The starting design is an 87-residue helical minibinder that rests its fourth helix and nearby loops against the target, a bacterial tetratricopeptide repeat protein.

Starting design: QRYSAENLTPEQRASLEQIRDNLDALLAAIAEMDDKPSEHVLEELERFRRILEEERYEELDELDIDPNDPKQDGLRGRRKDIETALQ

Target: MNFEAFTNSLSQAVPSKELSVYLQSLWYDGKGDWNKAHTIIQDMEDETGSWIHAYLHRKEGDKWNANYWYTRASKSMPHYDLEQEWEEIVKALL

The two are predicted to dock like this:
């Protein structure tokens, strides 16, 4: 699916089960369920999981905690806004 | 079967030194932040620093980390990094 279809799917009650675990996390965050998004990815040890984990902590204002997870993702904390980062991560994973 | 410093390989020592250096840099950065971690998180980060510097890795199990508190995710991740380096 493309980005527009992904964002349109936020009107549904649940994410498609065919989405990756990473996209399901971002789907719940996009729907406003930060806790569910965090629960889905919190134990991921790879760079992709770490990037989403970092983004979620940046979104909640926990910059020192987010810094750890950006480092594990081999990234630095962005200076652009959260909506742009969410879009960037989703597009990278579609 | 707890961790010990006596039998660390050069690769394990290098990994632990990198973790220590990153932690020292973080603690220095936190001192300049407006939005500091909680007192509890700061205390546990200092315990991490002492464990690494004094090579008292058996004390990792004594860290007070709540696995269900998202604000402590970075503590949990750092403990895991040290444990992985010791394996």
């Amino acid at each position: 699916m493309n980005f527009e279809a992904f964002t349109n799917s936020l009107s549904q009650a649940v994410p498609s089960k065919e989405l990756s675990v990473y996209l399901q996390s971002l789907w719940y965050d996009g729907k406003g369920d930060w806790n569910k998004a965090h629960t889905i990815i919190q134990d991921m040890e790879d760079e992709t999981g770490s990037w989403i984990h970092a983004y979620l902590h940046r979104k909640e204002g926990d910059k020192w905690n987010a810094n750890y997870w950006y480092t594990r993702a081999s990234k630095s904390m962005p200076h652009y806004d959260l909506e742009q980062e969410w879009e960037e991560i989703v597009k990278a994973l579609l | 079967q707890r961790y010990s410093a006596e039998n660390l390989t050069p690769e394990q020592r290098a990994s632990l030194e990198q973790i220590r250096d990153n932690l020292d840099a973080l603690l220095a950065a936190i001192a300049e932040m407006d939005d500091k971690p909680s007192e509890h998180v700061l205390e546990e980060l200092e315990r991490f620093r002492r464990i690494l510097e004094e090579e008292r890795y058996e004390e990792l199990d004594e860290l007070d980390i709540d696995p269900n508190d998202p604000k402590q995710d970075g503590l949990r991740g750092r403990r895991k990094d040290i444990e992985t380096a010791l394996q």

Binder Met33, Pro37 and Val41 gather around target Trp64, while helix 4 runs past the target's His38, His53, His57 and Tyr68. All structures and outcomes come from comparing computed models, not from measurement. Each variant makes replacements in the template, the best binder so far.

Q: Binder Val41 leans on target Trp64, and the backbone of Gly77 hydrogen-bonds to target Tyr68. What does Val41Ile + Gly77Thr do?

A: It comes out far behind in the prediction, with no reliable placement on the target and so no contacts to explain why.

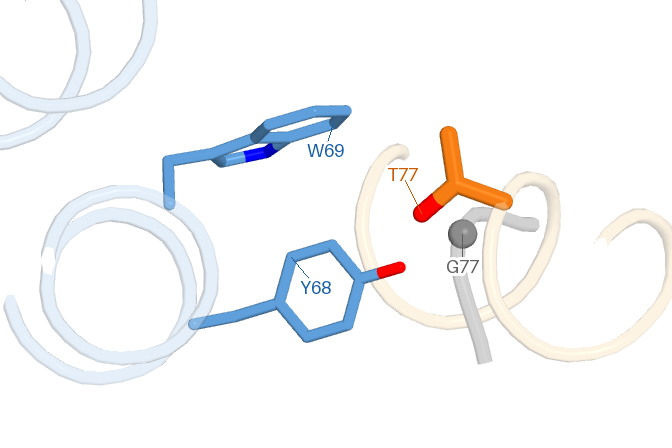
Gly77Thr near target Tyr68 and Trp69, with the old side chain gray, the new one orange and target residues blue. In every panel, a dashed line is a polar contact in that particular model; the discussion ignores those that don't recur across predictions.

Q: Binder Asp81 hydrogen-bonds to target Tyr68 and pairs with target Arg72. How does Val41Leu + Asp81Asn, which also alters the valine beside target Trp64, fare?

A: The modelled interface deteriorates sharply, and the pose is uncertain. Losing the salt bridge may matter, but leucine could also be responsible.

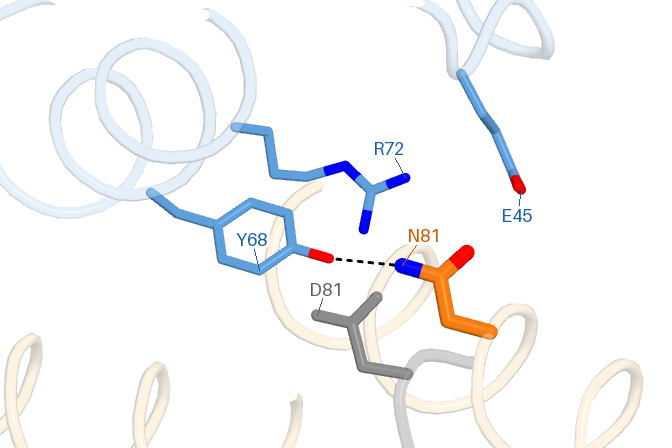
Asp81Asn beside target Glu45, Tyr68 and Arg72.

Q: Binder Gln72, in a loop, grazes target Asn65, to which the Gly74 backbone hydrogen-bonds. What follows from Gln72Asn + Gly74Arg?

A: The pair is predicted to be very harmful. No dependable pose emerges, perhaps because arginine needs much more room than glycine.

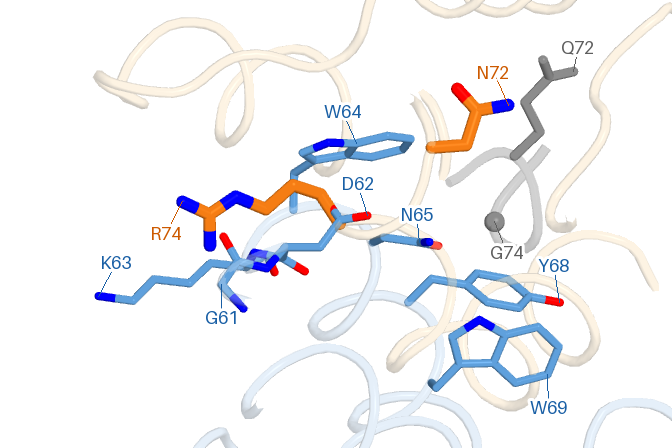
Gln72Asn + Gly74Arg overlaid on the template's pose, near target Trp64, Asn65 and Tyr68.

Q: Binder Leu26, on helix 1, only brushes target Asn67, and Gly77 meets target Tyr68 through its backbone. What about Leu26Phe + Gly77Gln?

A: This variant comes out far ahead in the prediction and becomes the template. Phe26 packs against target Trp64 and Tyr68, and Gln77 against target Tyr68, Trp69 and Arg72. Covering these aromatic rings probably outweighs the hydrogen bonds lost at binder positions 74, 77 and 81, though neither replacement can be credited alone.

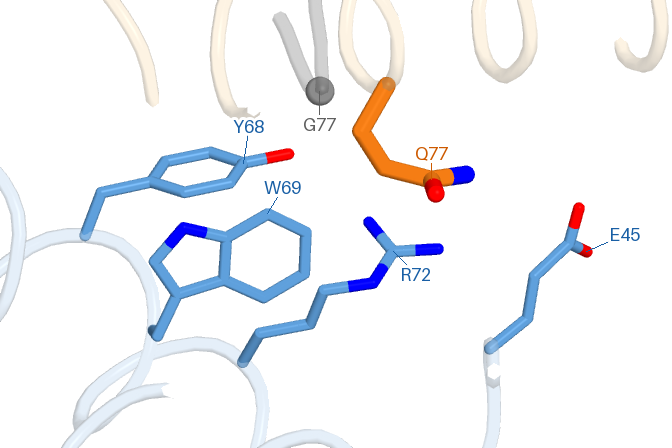
Gly77Gln among target Glu45, Tyr68, Trp69 and Arg72.

Q: Binder Gly74 now skims target Asn65, Tyr68 and Trp69, while Thr84, farther along helix 4, has no lasting contact. How does Gly74Pro + Thr84Arg compare?

A: The modelled interface improves, and both replacements join the template. Pro74 nestles against target Trp64, Asn65 and Tyr68, Arg84 forms a salt bridge with target Glu45, and binder Lys80 gains one with target Asp43. Proline's compact ring may fill a gap, and the charge pairs may contribute.

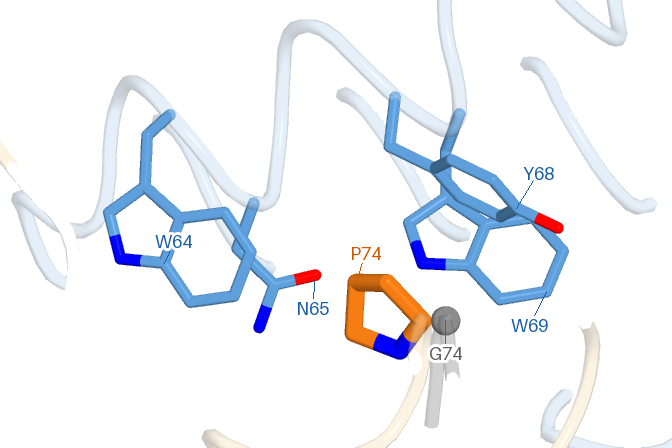
Gly74Pro beside target Trp64, Asn65, Tyr68 and Trp69.

Q: Binder Asp73 hydrogen-bonds to target His38, His53 and His57, and Gln77 lies against target Glu45, Tyr68, Trp69 and Arg72. What is the effect of Asp73Asn + Gln77Met?

A: It falls far behind in the prediction, without a trustworthy pose. The histidines may need a charged partner, although methionine's role cannot be separated out.

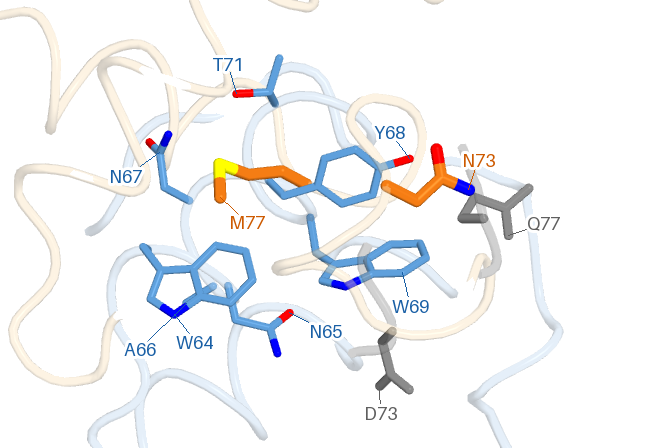
Asp73Asn + Gln77Met overlaid on the template's pose, with target Asn65, Tyr68 and Trp69.

Q: Binder Phe26 covers target Trp64 and Tyr68, and loop residue Lys36 just reaches that tryptophan. Where does Phe26Leu + Lys36Tyr land?

A: Behind the template in the prediction. Leu26 only grazes target Tyr68, and Tyr36 hardly meets target Trp64, so lost aromatic packing is the likely cause.

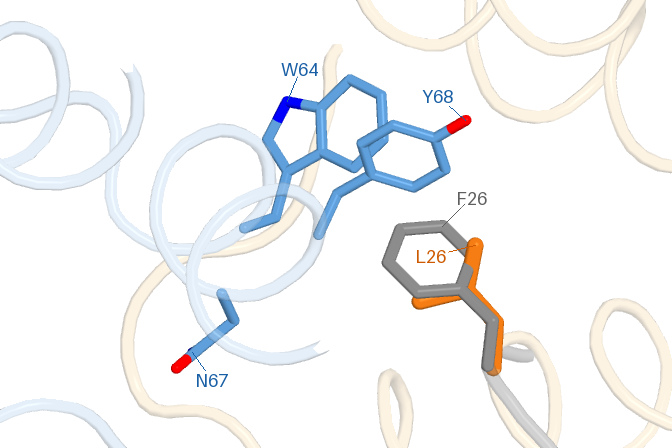
Phe26Leu near target Trp64, Asn67 and Tyr68.

Q: Binder Pro37 rests on target Trp64, and Gln77 sits against target Tyr68 and Trp69. What happens with Pro37Phe + Gln77Tyr?

A: The modelled interface deteriorates severely, leaving no convincing placement. Either large ring might crowd the site, or the loop might need proline's stiffness.

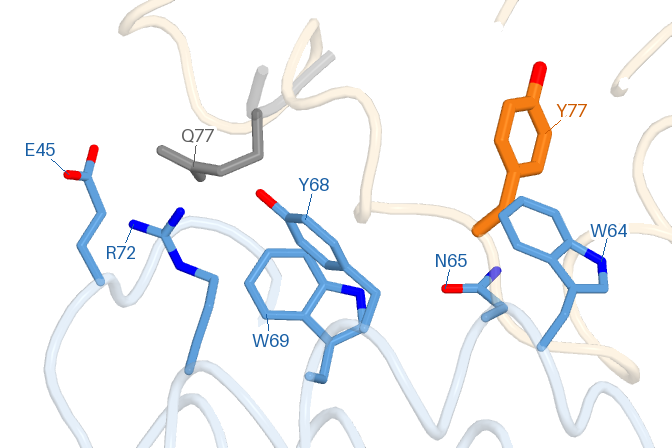
Gln77Tyr overlaid on the template's pose, among target Tyr68, Trp69 and Arg72.

Q: Binder Asp73 holds the target histidines, and Arg84 pairs with target Glu45. How does the charge-preserving Asp73Glu + Arg84Lys do?

A: It is predicted to be very harmful. The histidine bonds and Glu45 bridge persist, but Glu73 lacks aspartate's packing on target His53 and Trp69, and binder Pro70 loses target Trp34 and His38. The longer acid plausibly pushes the neighboring loop away.

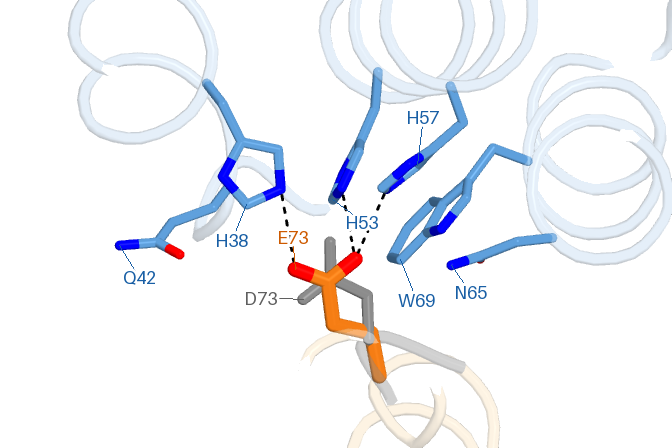
Asp73Glu facing target His38, His53, His57 and Trp69.

Q: Binder Met33 touches target Lys63, Trp64 and Asn67, and Pro37 shares that tryptophan. What comes of Met33Gln + Pro37Glu?

A: The variant drops far behind in the prediction. Both new residues meet target Trp64, but Gln33 loses the other contacts and Glu37 approaches target Asp62. Reduced packing and repulsion between the acids may both hurt.

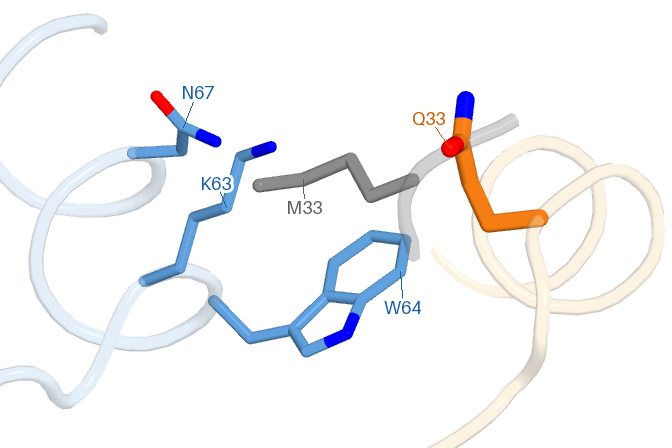
Met33Gln beside target Lys63, Trp64 and Asn67.

Q: Binder Gln77 reaches both Glu45 and Arg72 of the target, and Arg78 leans on target Tyr68. What does Gln77Glu + Arg78Ile bring?

A: It is predicted to be harmless, with no real gain, so the template stays. Both positions keep their packing. Glu77 gains a salt bridge to target Arg72, possibly offset by repulsion from target Glu45.

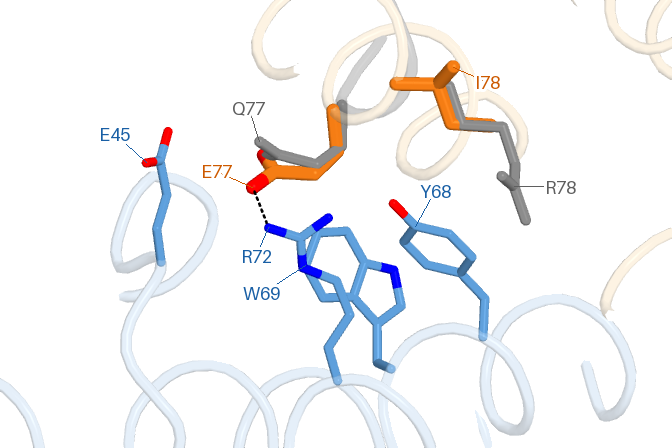
Gln77Glu + Arg78Ile near target Glu45, Tyr68 and Arg72.

Q: Binder Val41 and Pro74 both contact target Trp64, the proline also meeting target Asn65 and Tyr68. How does Val41Met + Pro74His turn out?

A: The modelled interface deteriorates greatly. Yet Met41 retains its contact, and His74 packs against the target's aromatic rings and hydrogen-bonds to its Asn65. Binder Met33 and Asp35 each lose an interaction, but the contacts do not readily explain so large a decline.

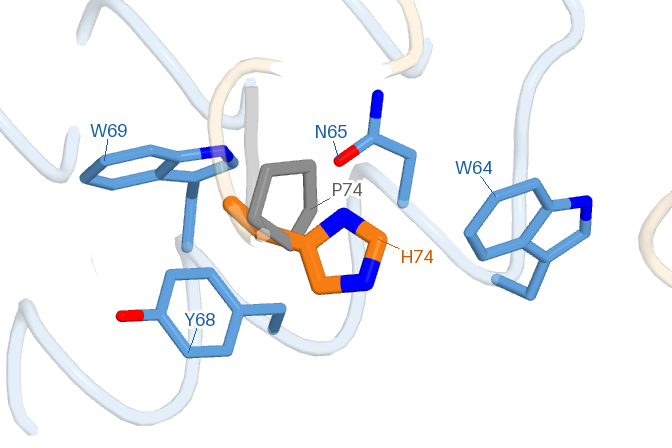
Pro74His among target Trp64, Asn65, Tyr68 and Trp69.

Q: With binder Pro74 against target Trp64, Asn65 and Tyr68, and Arg84 paired with target Glu45, what does Pro74Glu + Arg84Lys do?

A: It comes out behind in the prediction. Lys84 keeps the bridge, whereas Glu74 retains only target Tyr68, suggesting that proline's packing is missed.

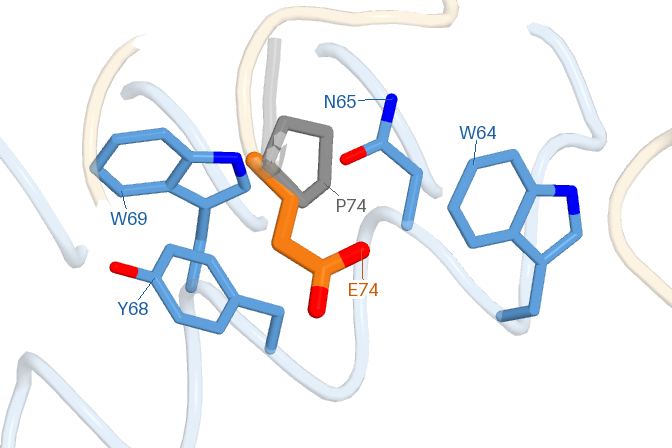
Pro74Glu near target Trp64, Asn65 and Tyr68.

Q: Binder Lys80 and Arg84 form salt bridges with target Asp43 and Glu45, respectively. What about Lys80Pro + Arg84Gln?

A: This pair is predicted to be highly harmful and yields no reliable pose. Both charges disappear, and a proline in mid-helix may distort helix 4.

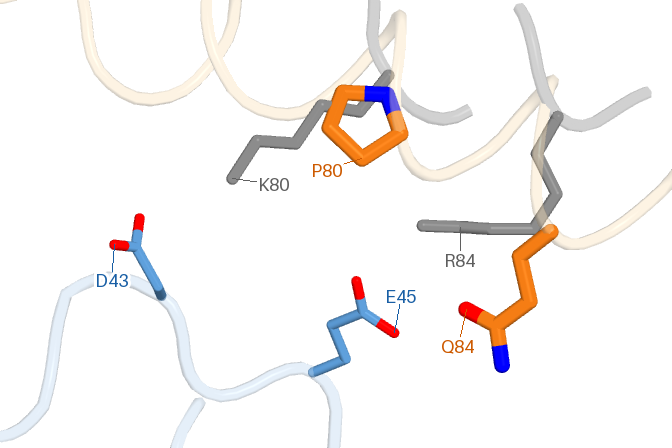
Lys80Pro + Arg84Gln opposite target Asp43 and Glu45.

Q: Binder Phe26 and Pro74 each press against target Trp64 and Tyr68. How does Phe26Tyr + Pro74Ala fare?

A: The modelled interface deteriorates. Both new residues keep target Tyr68 but stop packing against target Trp64. A hydrogen bond from Tyr26 to that tryptophan's backbone apparently fails to compensate.

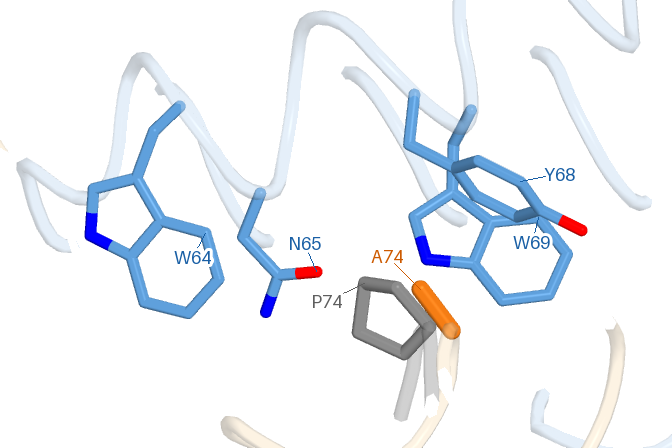
Pro74Ala beside target Trp64, Asn65 and Tyr68.

Q: Binder Pro37 lies on target Trp64, and Arg76 pairs with target Asp43. What follows from Pro37Met + Arg76Thr?

A: It ends up far behind in the prediction, its placement unresolved. A looser loop or the missing salt bridge could be responsible.

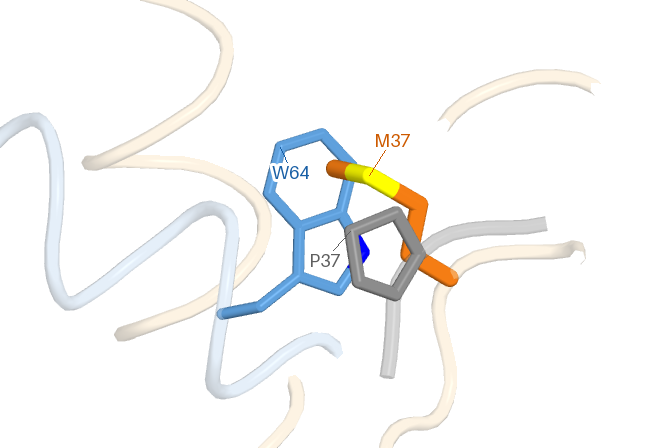
Pro37Met overlaid on the template's pose, next to target Trp64.

Q: Binder Arg76 and Arg84 bridge to target Asp43 and Glu45. What is the effect of Arg76Thr + Arg84Ala?

A: It comes out about level in the prediction, and the template is kept. Neither new residue has a stable target contact, so these bridges seem dispensable. That points toward Pro37Met and Lys80Pro as the likelier problems in their respective variants.

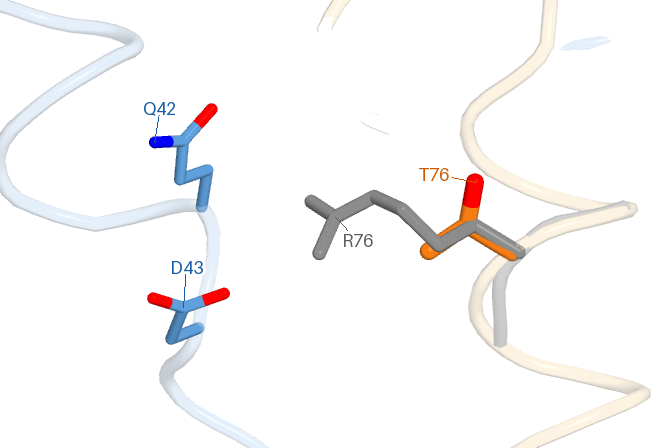
Arg76Thr near target Gln42 and Asp43.

The best design overall carries Leu26Phe + Gly74Pro + Gly77Gln + Thr84Arg. It comes out far ahead of the start, with a confidently predicted interface.

Final design: QRYSAENLTPEQRASLEQIRDNLDAFLAAIAEMDDKPSEHVLEELERFRRILEEERYEELDELDIDPNDPKQDPLRQRRKDIERALQ

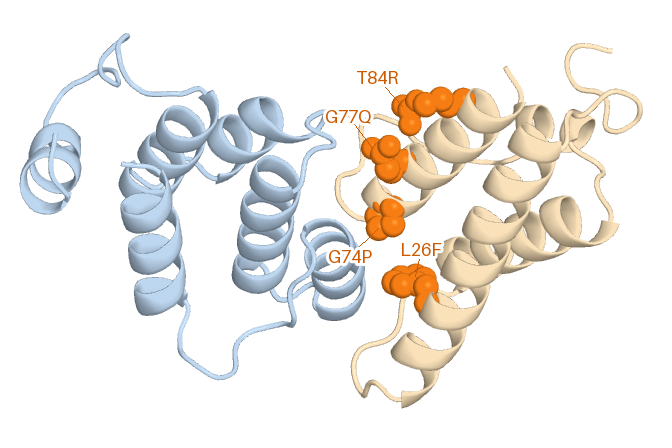
The final complex, with the target pale blue, the binder pale orange and side chains that differ from the start as orange spheres.

The predictions favor a binder that closely covers target Trp64, Tyr68 and Trp69, using phenylalanine at 26, proline at 74 and glutamine at 77, where glutamate also appears tolerated. They favor a short acid, Asp73, at the target histidines, with binder Pro70 packed alongside, and nonpolar Met33, Pro37 and Val41 around target Trp64. The binder's arginines at 76, 78 and 84 seem replaceable. Because replacements come in pairs, individual cautions remain inferences, but the models argue against lengthening or neutralizing Asp73, exchanging Pro37 or Pro74, placing an acid at 37 near target Asp62, and putting proline in the middle of helix 4.